# A nanobody against a BrnT family toxin

Target, a BrnT family toxin: MIVFDPDKDAANIAKHGVSLSRAGDMQMDEALIEVDDRFDYGEPRWIAYGELDERLHVLAFTLRGGSVRAISLRKANDREQRYVEDQRRVGSADRALSRRR

Starting nanobody (VHH): QVQLQESGGGLVQPGGSLRLSCAASGFTTNAAIQSWVRQAPGEGREWVSSILVNGSYTYYADSVKGRFTIARDNVKNTLYLLMDSLKSDDTAVYYCARYDFDDWTESWGQGTQVTVSS

This is the structural model for those sequences.
């Protein structure tokens, strides 16, 4: 279950044209997930790159108090798309060596 | 449904060490984050550490950094928390949690008690 702050959702819609409520619709089976940058105070931020509506999106989220909280959701830019494609080549090589289940 | 079971808690002296384990039922998802979260008496839950299941990146709360180590055994599907230099402030029930991204579900263990007595 993904939760989000209604004020952040309104800001995300205004800025990116996408509701944070769409975070649960992101296709995660091929998503690239990373920790966002450096950490400052013990609350990790996570970044997921995944398909939504047949377009790569970037979801920022946290794991506050045992809940997945969506922070922002937007379409990926060209640099991010290339980055994800490069990372998928590494991941594809690993999957090619193991059986799918 | 992922089922999680913690073990390894107990009573230790300050400066001691413990290893907590969290066994997961054999499930196929690889897109997940696993975490340790603790709750001291009369307090809210405090995030301790996280690890990405299909990566090696680890993350720690400032209060435990340098003293605790999170690790996974992917063959046994088991999450560990190695706790060194324990202090009385570390006394809490320690829960393991797993956040599966395929369907955005979260799973929690029952918790294991860690008591650091002076």
């Amino acid at each position: 279950m993904i939760v989000f702050d209604p004020d952040k959702d309104a800001a995300n819609i205004a800025k990116h044209g996408v509701s944070l409520s769409r975070a649960g619709d992101m296709q995660m089976d091929e998503a690239l997930i990373e920790v966002d940058d450096r950490f400052d105070y013990g609350e990790p931020r996570w970044i997921a790159y995944g398909e939504l509506d047949e377009r790569l999106h970037v979801l920022a989220f946290t794991l506050r108090g045992g809940s997945v909280r969506a922070i922002s959701l937007r379409k990926a830019n060209d640099r991010e798309q290339r980055y994800v494609e490069d990372q998928r080549r590494v991941g594809s090589a690993d999957r090619a060596l193991s059986r799918r289940r | 449904q992922v089922q999680l079971q913690e073990s390894g808690g107990g009573l230790v002296q300050p400066g001691g060490s413990l290893r907590l384990s969290c066994a997961a039922s054999g499930f196929t998802t690889n897109a997940a984050i696993q975490s340790w979260v603790r709750q001291a008496p009369g307090e809210g839950r405090e995030w301790v550490s996280s690890i990405l299941v299909n990566g090696s990146y680890t993350y720690y709360a400032d209060s435990v950094k340098g003293r605790f180590t999170i690790a996974r055994d992917n063959v046994k599907n088991t999450l560990y928390l190695l706790m060194d230099s324990l202090k009385s402030d570390d006394t809490a029930v320690y829960y393991c949690a797993r956040y599966d991204f395929d369907d955005w579900t979260e799973s929690w263990g029952q918790g294991t008690q860690v008591t650091v007595s002076s």

## The site

The target offers a largely hydrophobic surface. Its strands contribute Ile33, Val35, Pro44, Trp46, Leu59, Phe61 and Val68, a helix supplies Gly24, and loops add Met1, Ile2, Met28, Leu63 and Gly66, along with acidic residues such as Asp29.

The nanobody meets this surface with its binding loops, CDR1, CDR2 and CDR3, helped by framework residues such as Trp47. Both chains are numbered sequentially, without an antibody numbering scheme, and each has its own Ala31 and Ile33.

All the complexes here are computer models, so every binding outcome is a prediction rather than a measurement. Each round is compared with the baseline, the best design so far.

## CDR3 and CDR1 on the hydrophobic surface

Q: Round 1 makes Trp104Gly in CDR3. What happens when this side chain is removed?

A: The variant is a poorer predicted binder. Binder Trp104 rests against target Ile2, Gly24, Met28 and Val68, while its backbone hydrogen-bonds to that of target Met1. With glycine, the nanobody cannot be placed reliably, which suggests that the indole ring helps anchor it. Tryptophan stays.

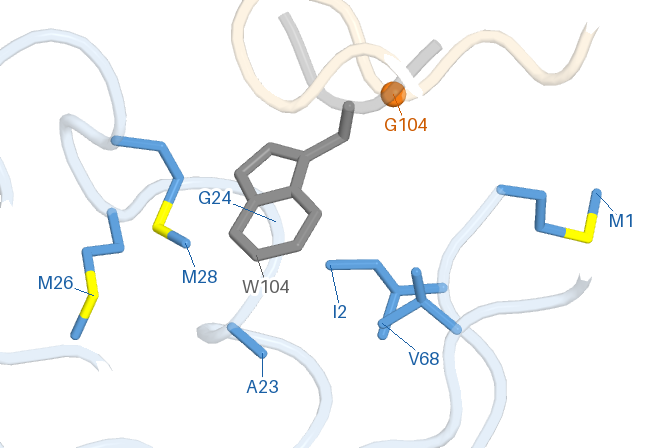
Trp104Gly, with the old side chain in gray, the new residue in orange, and target residues including Met1, Ile2, Met28 and Val68 in blue. Here and below, any dashes link polar atoms that lie close in one sampled model; a bond that most other predictions lack is treated as absent in the text.

Q: Round 2 enlarges a CDR1 residue with Ile33Trp. How does it fare?

A: It brings a large predicted loss. Binder Ile33 nestles against target Trp46, Phe61 and Leu63, whereas the variant has no dependable binding arrangement. Tryptophan is also hydrophobic, but is probably too bulky for this space.

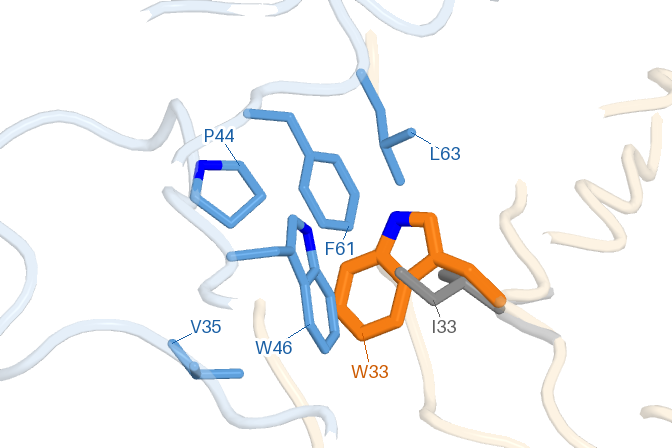
Ile33Trp, overlaid on the earlier design's pose, near target Trp46, Phe61 and Leu63.

Q: Round 3 exchanges a hydroxyl for a methyl in CDR3 with Thr105Val. Does it matter?

A: Predicted binding is essentially unchanged. The threonine only grazes target Met1, and valine makes no consistent contact, so little seems to be at stake. The starting design remains the baseline.

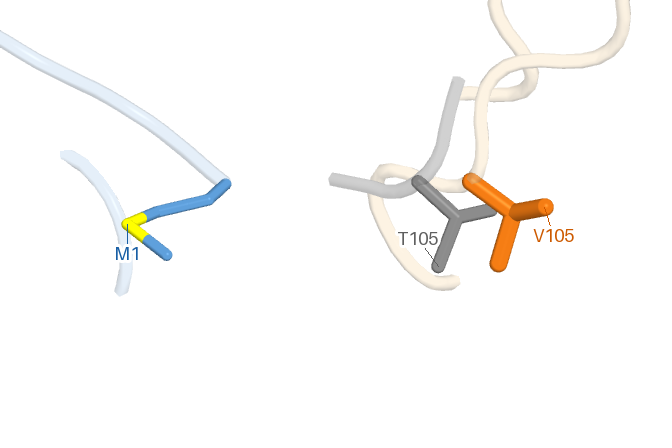
Thr105Val beside target Met1.

## The target's strands and N-terminal region

Q: In round 4, what does Tyr59Val in CDR2 do?

A: The modelled interface improves. Tyrosine contacts target Val35, and valine keeps that contact while adding target Pro44. Elsewhere, binder Trp47 now meets target Glu43, and binder Tyr57 meets target Glu34. A compact, branched side chain may let this face of the nanobody settle closer to the strands. Tyr59Val joins the baseline.

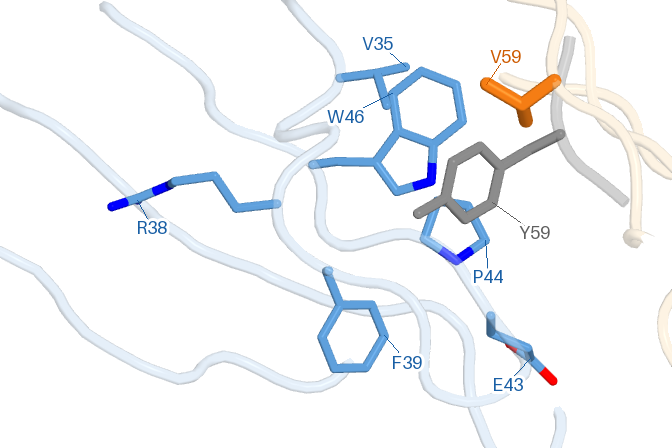
Tyr59Val with target Val35, Glu43, Pro44 and Trp46.

Q: Round 5 applies Trp104Gly to the baseline carrying Val59. What is the result?

A: It scores below the baseline. Glycine retains the backbone hydrogen bond to target Met1, but the ring's contacts with target Ile2, Gly24, Met28, Leu59 and Val68 vanish. A new contact between binder Ala31 and target Asp29 apparently cannot replace that nonpolar packing.

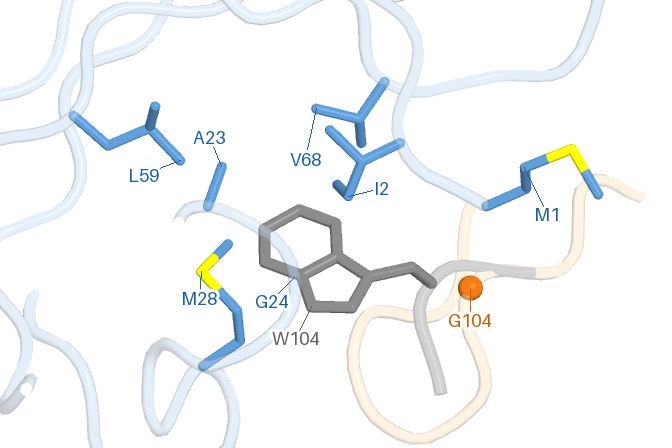
Trp104Gly with target Met1, Ile2, Gly24, Met28, Leu59 and Val68.

Q: Round 6 introduces an amide into CDR1 with Ile33Gln. What follows?

A: The edit is predicted to impair binding severely. Isoleucine's fit against target Trp46, Phe61 and Leu63 gives way to an uncertain placement of the nanobody. A likely reason is that these nonpolar side chains offer an amide little in return for the water it must shed.

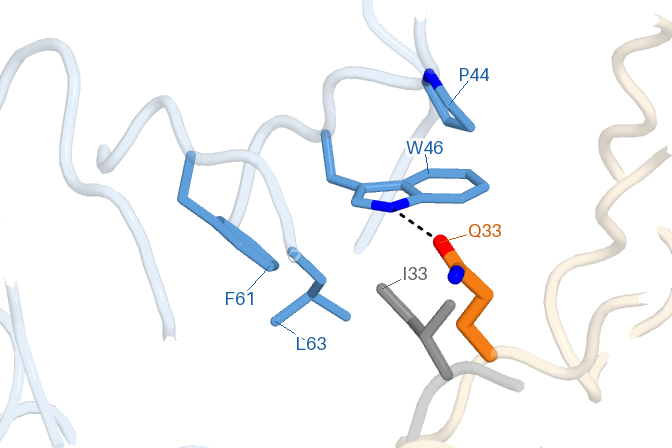
Ile33Gln near target Trp46, Phe61 and Leu63.

Q: Round 7 lengthens a CDR2 side chain with Val59Met. How does it compare?

A: This is a predicted loss. Methionine keeps valine's contacts with target Val35 and Pro44 and also reaches target Trp46, so the extra reach does not pay. Since valine outperforms both tyrosine and methionine, the position seems to favor compactness. Val59 stays.

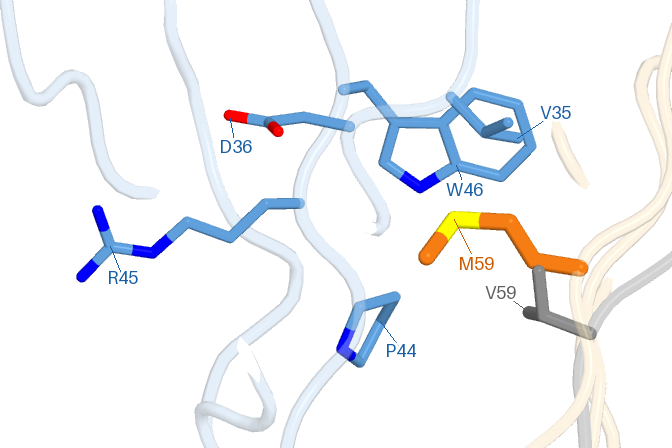
Val59Met with target Val35, Pro44 and Trp46.

Q: Round 8 makes Trp104Ile. What is the effect of an aliphatic residue here in CDR3?

A: The result is a much poorer predicted binder. Isoleucine touches only target Met1, losing both the backbone hydrogen bond and the ring's contacts with target Ile2, Gly24, Met28, Leu59 and Val68. Binder Ala31 again picks up target Asp29. Hydrophobicity alone appears insufficient, and the lost bond may explain why the drop exceeds glycine's in round 5.

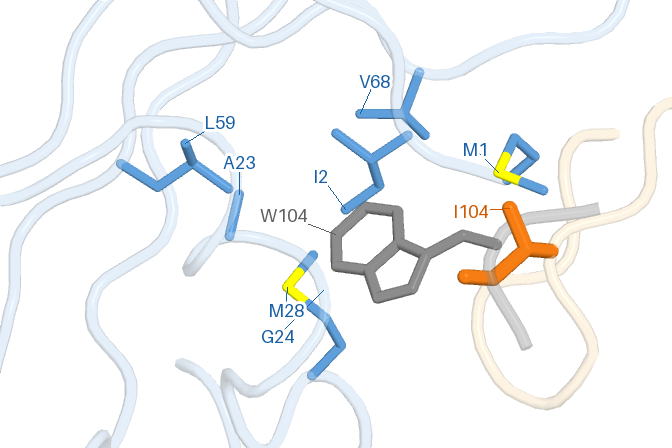
Trp104Ile with target Met1, Ile2, Met28, Leu59 and Val68.

Q: Round 9 removes a CDR3 charge with Glu106Gln. What comes of it?

A: The variant scores about level with the baseline. Both residues lie against target Gly66 and hydrogen-bond to the backbone of target Ser67, neither of which requires a charge. Glutamine adds a bond to the Gly66 backbone without evident benefit, and Glu106 is retained.

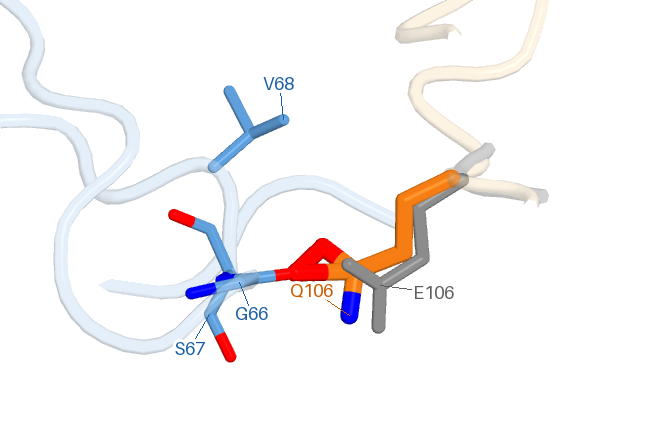
Glu106Gln beside target Gly66, Ser67 and Val68.

## CDR2 beside target Ile33 and Trp46

Q: Round 10 places a positive charge in CDR2 with Leu52Lys. How does the design respond?

A: The modelled interface deteriorates. Leucine sits against target Ile33, while lysine merely brushes that residue and target Trp46. The binder's own Ile33 also loses contact with target Phe61. A flexible, charged side chain is probably a poor partner for this greasy surface.

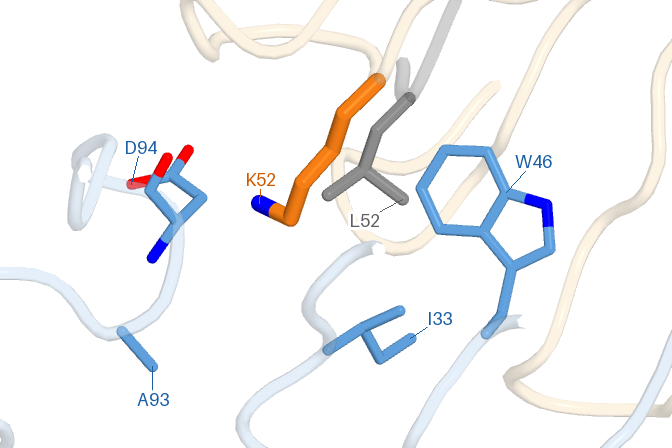
Leu52Lys with target Ile33, Trp46, Ala93 and Asp94.

Q: Round 11 makes Ser50Val, also in CDR2. Where does it land?

A: It scores far below the baseline. Serine and valine both contact target Trp46, and in the variant binder Tyr57 touches that residue too. The contacts do not explain so large a drop, though there may be too little room for a branched side chain.

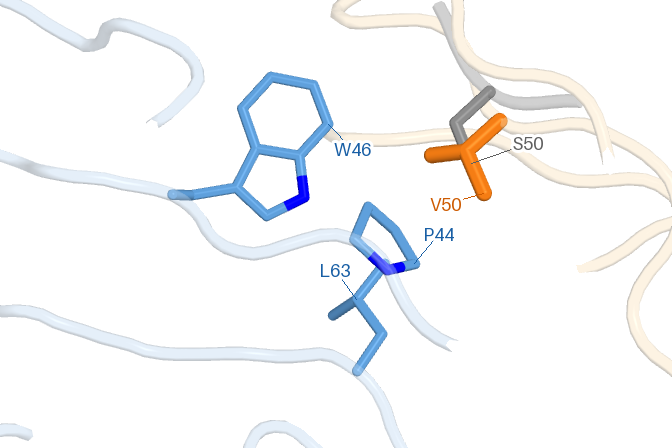
Ser50Val near target Pro44, Trp46 and Leu63.

Q: What does an aromatic ring do in round 12, with Leu52Tyr?

A: It is predicted to impair binding. Tyrosine keeps leucine's contact with target Ile33 and adds target Trp46, while binder Tyr99 gains a hydrogen bond to the backbone of target Gly66. These additions leave the loss unexplained. The baseline still carries only Tyr59Val.

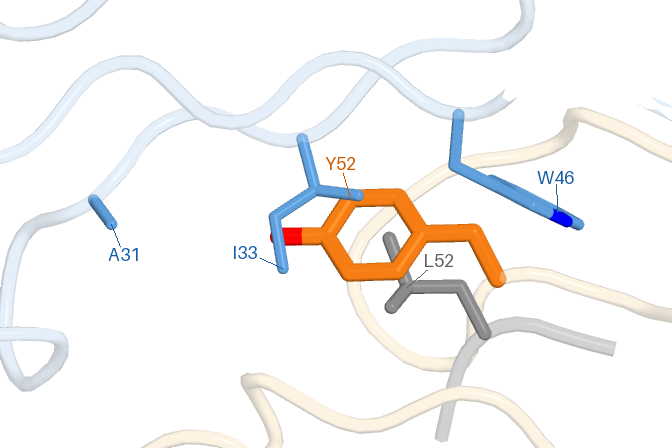
Leu52Tyr with target Ala31, Ile33 and Trp46.

## The binding loops around target Met28 and Asp29

Q: Round 13 makes Ala31Val in the binder's CDR1. What does the added bulk do?

A: It yields a predicted gain. Alanine has no lasting contact, whereas valine reaches target Asp29 and Ile33. Binder Phe101 also gains contact with target Val68. The larger side chain plausibly fills unused space at the edge of the hydrophobic surface. Ala31Val is carried forward with Tyr59Val.

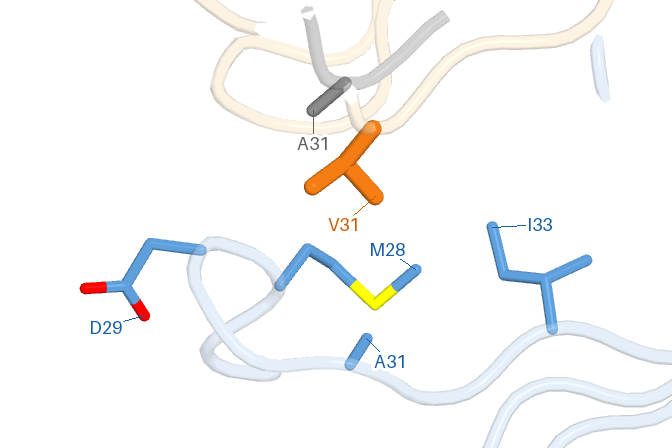
Binder Ala31Val with target Met28, Asp29, Ala31 and Ile33.

Q: Round 14 makes Trp104Gly with Val31 and Val59 in place. How does this combination fare?

A: The modelled interface deteriorates sharply. In this baseline, Trp104 covers its usual hydrophobic patch and hydrogen-bonds to the backbones of target Met1 and Gly24. Glycine only skims Met1, and the nanobody shifts. Binder Tyr99 gains target Val68, but binder Val31 loses target Asp29 and binder Trp47 loses target Phe39. The ring thus seems to position even distant parts of the interface.

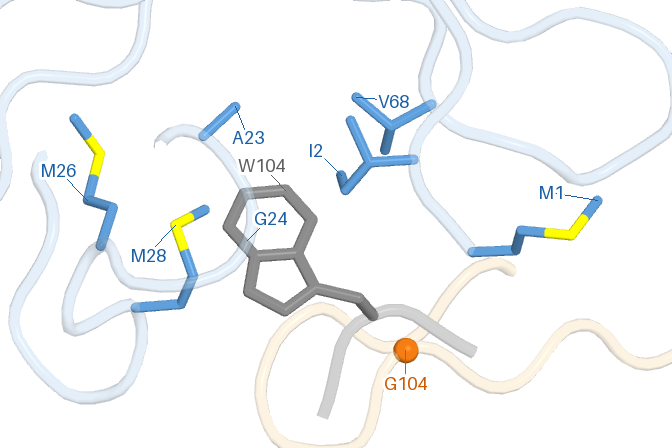
Trp104Gly with target Met1, Ile2, Gly24, Met28 and Val68.

Q: Round 15 changes the neighboring CDR3 residue with Asp103Thr. What is the outcome?

A: The variant is a poorer predicted binder. Neither residue contacts the target consistently, so the effect is presumably indirect. Binder Trp47 loses target Phe39, binder Phe101 loses target Val68, and binder Asp62 comes near the similarly charged target Asp40. Aspartate may help maintain the loop's shape.

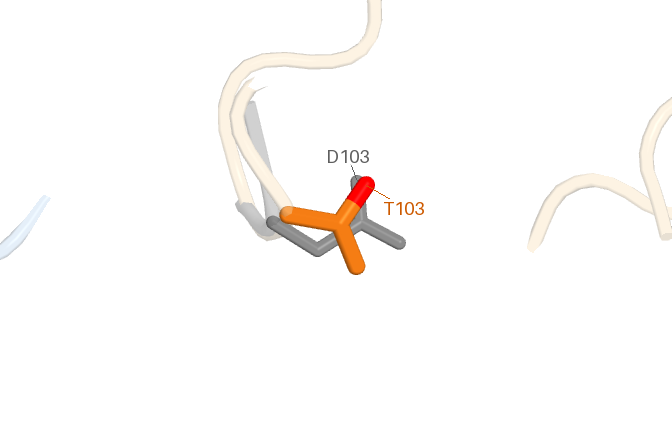
Asp103Thr, with no target residue close enough to be drawn.

Q: Round 16 gives CDR2 a long, basic side chain with Asn54Arg. What happens?

A: Predicted binding holds about steady. Asparagine has no stable contact, while arginine hydrogen-bonds to the backbones of target Asp29 and Ala31. Binder Val31 and Trp104 gain packing against target Met28 and Met1, respectively, but binder Tyr99 loses target Gly66. The new bonds may only offset the cost of immobilizing arginine and displacing water. The edit is not kept.

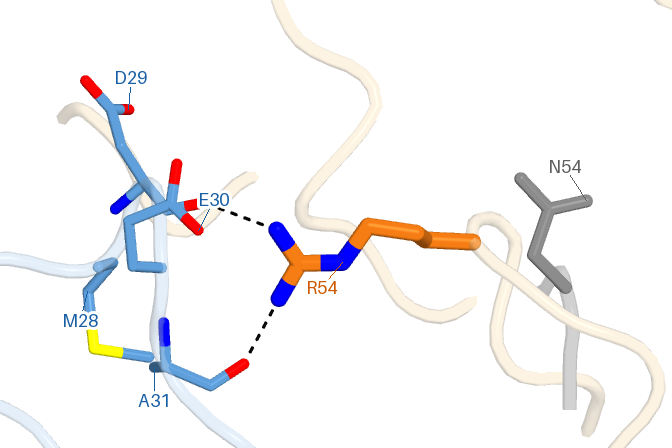
Asn54Arg beside target Met28, Asp29, Glu30 and Ala31.

## CDR2 and CDR1 over the strands

Q: Round 17 swaps isomers in CDR2 with Leu52Ile. Does the branch point matter?

A: Yes, the swap is a predicted loss. Isoleucine keeps the contact with target Ile33 and adds target Glu34 and Trp46, but binder Trp47 loses target Glu43. With lysine and tyrosine also falling short, leucine's particular shape appears to count alongside its hydrophobicity.

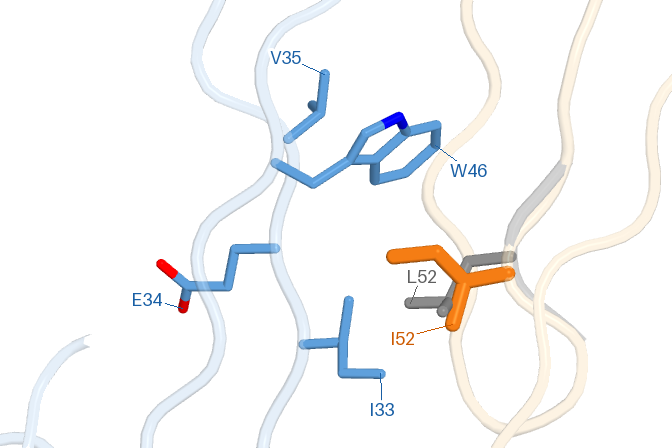
Leu52Ile with target Ile33, Glu34, Val35 and Trp46.

Q: Round 18 trims one carbon from the binder's CDR1 with Ile33Val. How does it compare?

A: It scores below the baseline. Valine still meets target Trp46 and Leu63 but no longer reaches target Phe61. Binder Phe101 trades target Val68 for Leu63, binder Trp47 loses target Phe39, and binder Trp104 loses its hydrogen bond to target Gly24. The penalty is milder than with tryptophan or glutamine, consistent with suitable chemistry but insufficient length.

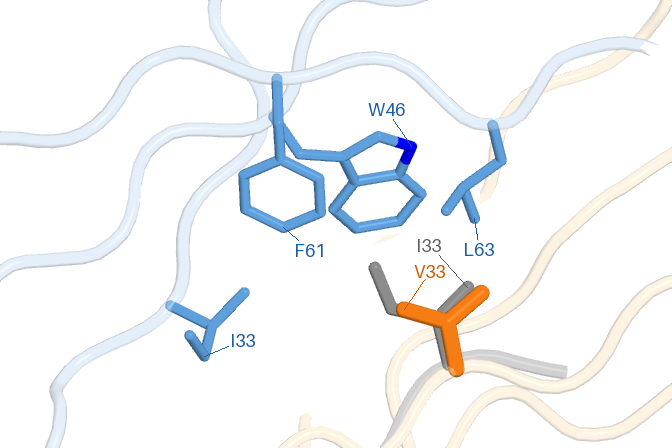
Binder Ile33Val with target Ile33, Trp46, Phe61 and Leu63.

## The whole interface

The best design is Ala31Val + Tyr59Val. It is a far better predicted binder than the starting nanobody, and its interface is modelled with moderate confidence.

Final sequence: QVQLQESGGGLVQPGGSLRLSCAASGFTTNVAIQSWVRQAPGEGREWVSSILVNGSYTVYADSVKGRFTIARDNVKNTLYLLMDSLKSDDTAVYYCARYDFDDWTESWGQGTQVTVSS

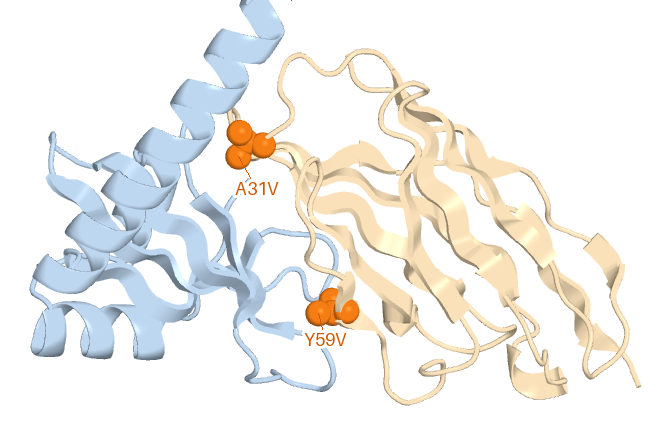
The final complex, with the target in pale blue, the binder in pale orange, and the side chains changed by Ala31Val + Tyr59Val as orange spheres.

The predictions favor closely fitted nonpolar side chains. At binder position 104, tryptophan spans target Ile2, Gly24, Met28, Leu59 and Val68 and hydrogen-bonds to the target backbone. At binder position 33, isoleucine fits target Trp46, Phe61 and Leu63. The binder's aromatic Trp47, Tyr57, Tyr99 and Phe101 extend the interface, although no round edits them.

Around this core, the models prefer a compact valine at position 59 against target Val35 and Pro44, a valine at 31 reaching target Asp29 and Ile33, and a leucine at 52 on target Ile33. They also favor keeping the binder's small Ser50 and its Asp103, even though the latter makes no steady contact. Binder positions 54, 105 and 106 tolerate the edits tried, without gain.

The changes to avoid, according to these predictions, are removing the ring at 104, resizing the side chain at 33, putting polar groups at 33 or 52, and adding bulk at 50 or 59. Extra contacts or hydrogen bonds do not by themselves make a better predicted binder, and the fit of each side chain appears to matter more.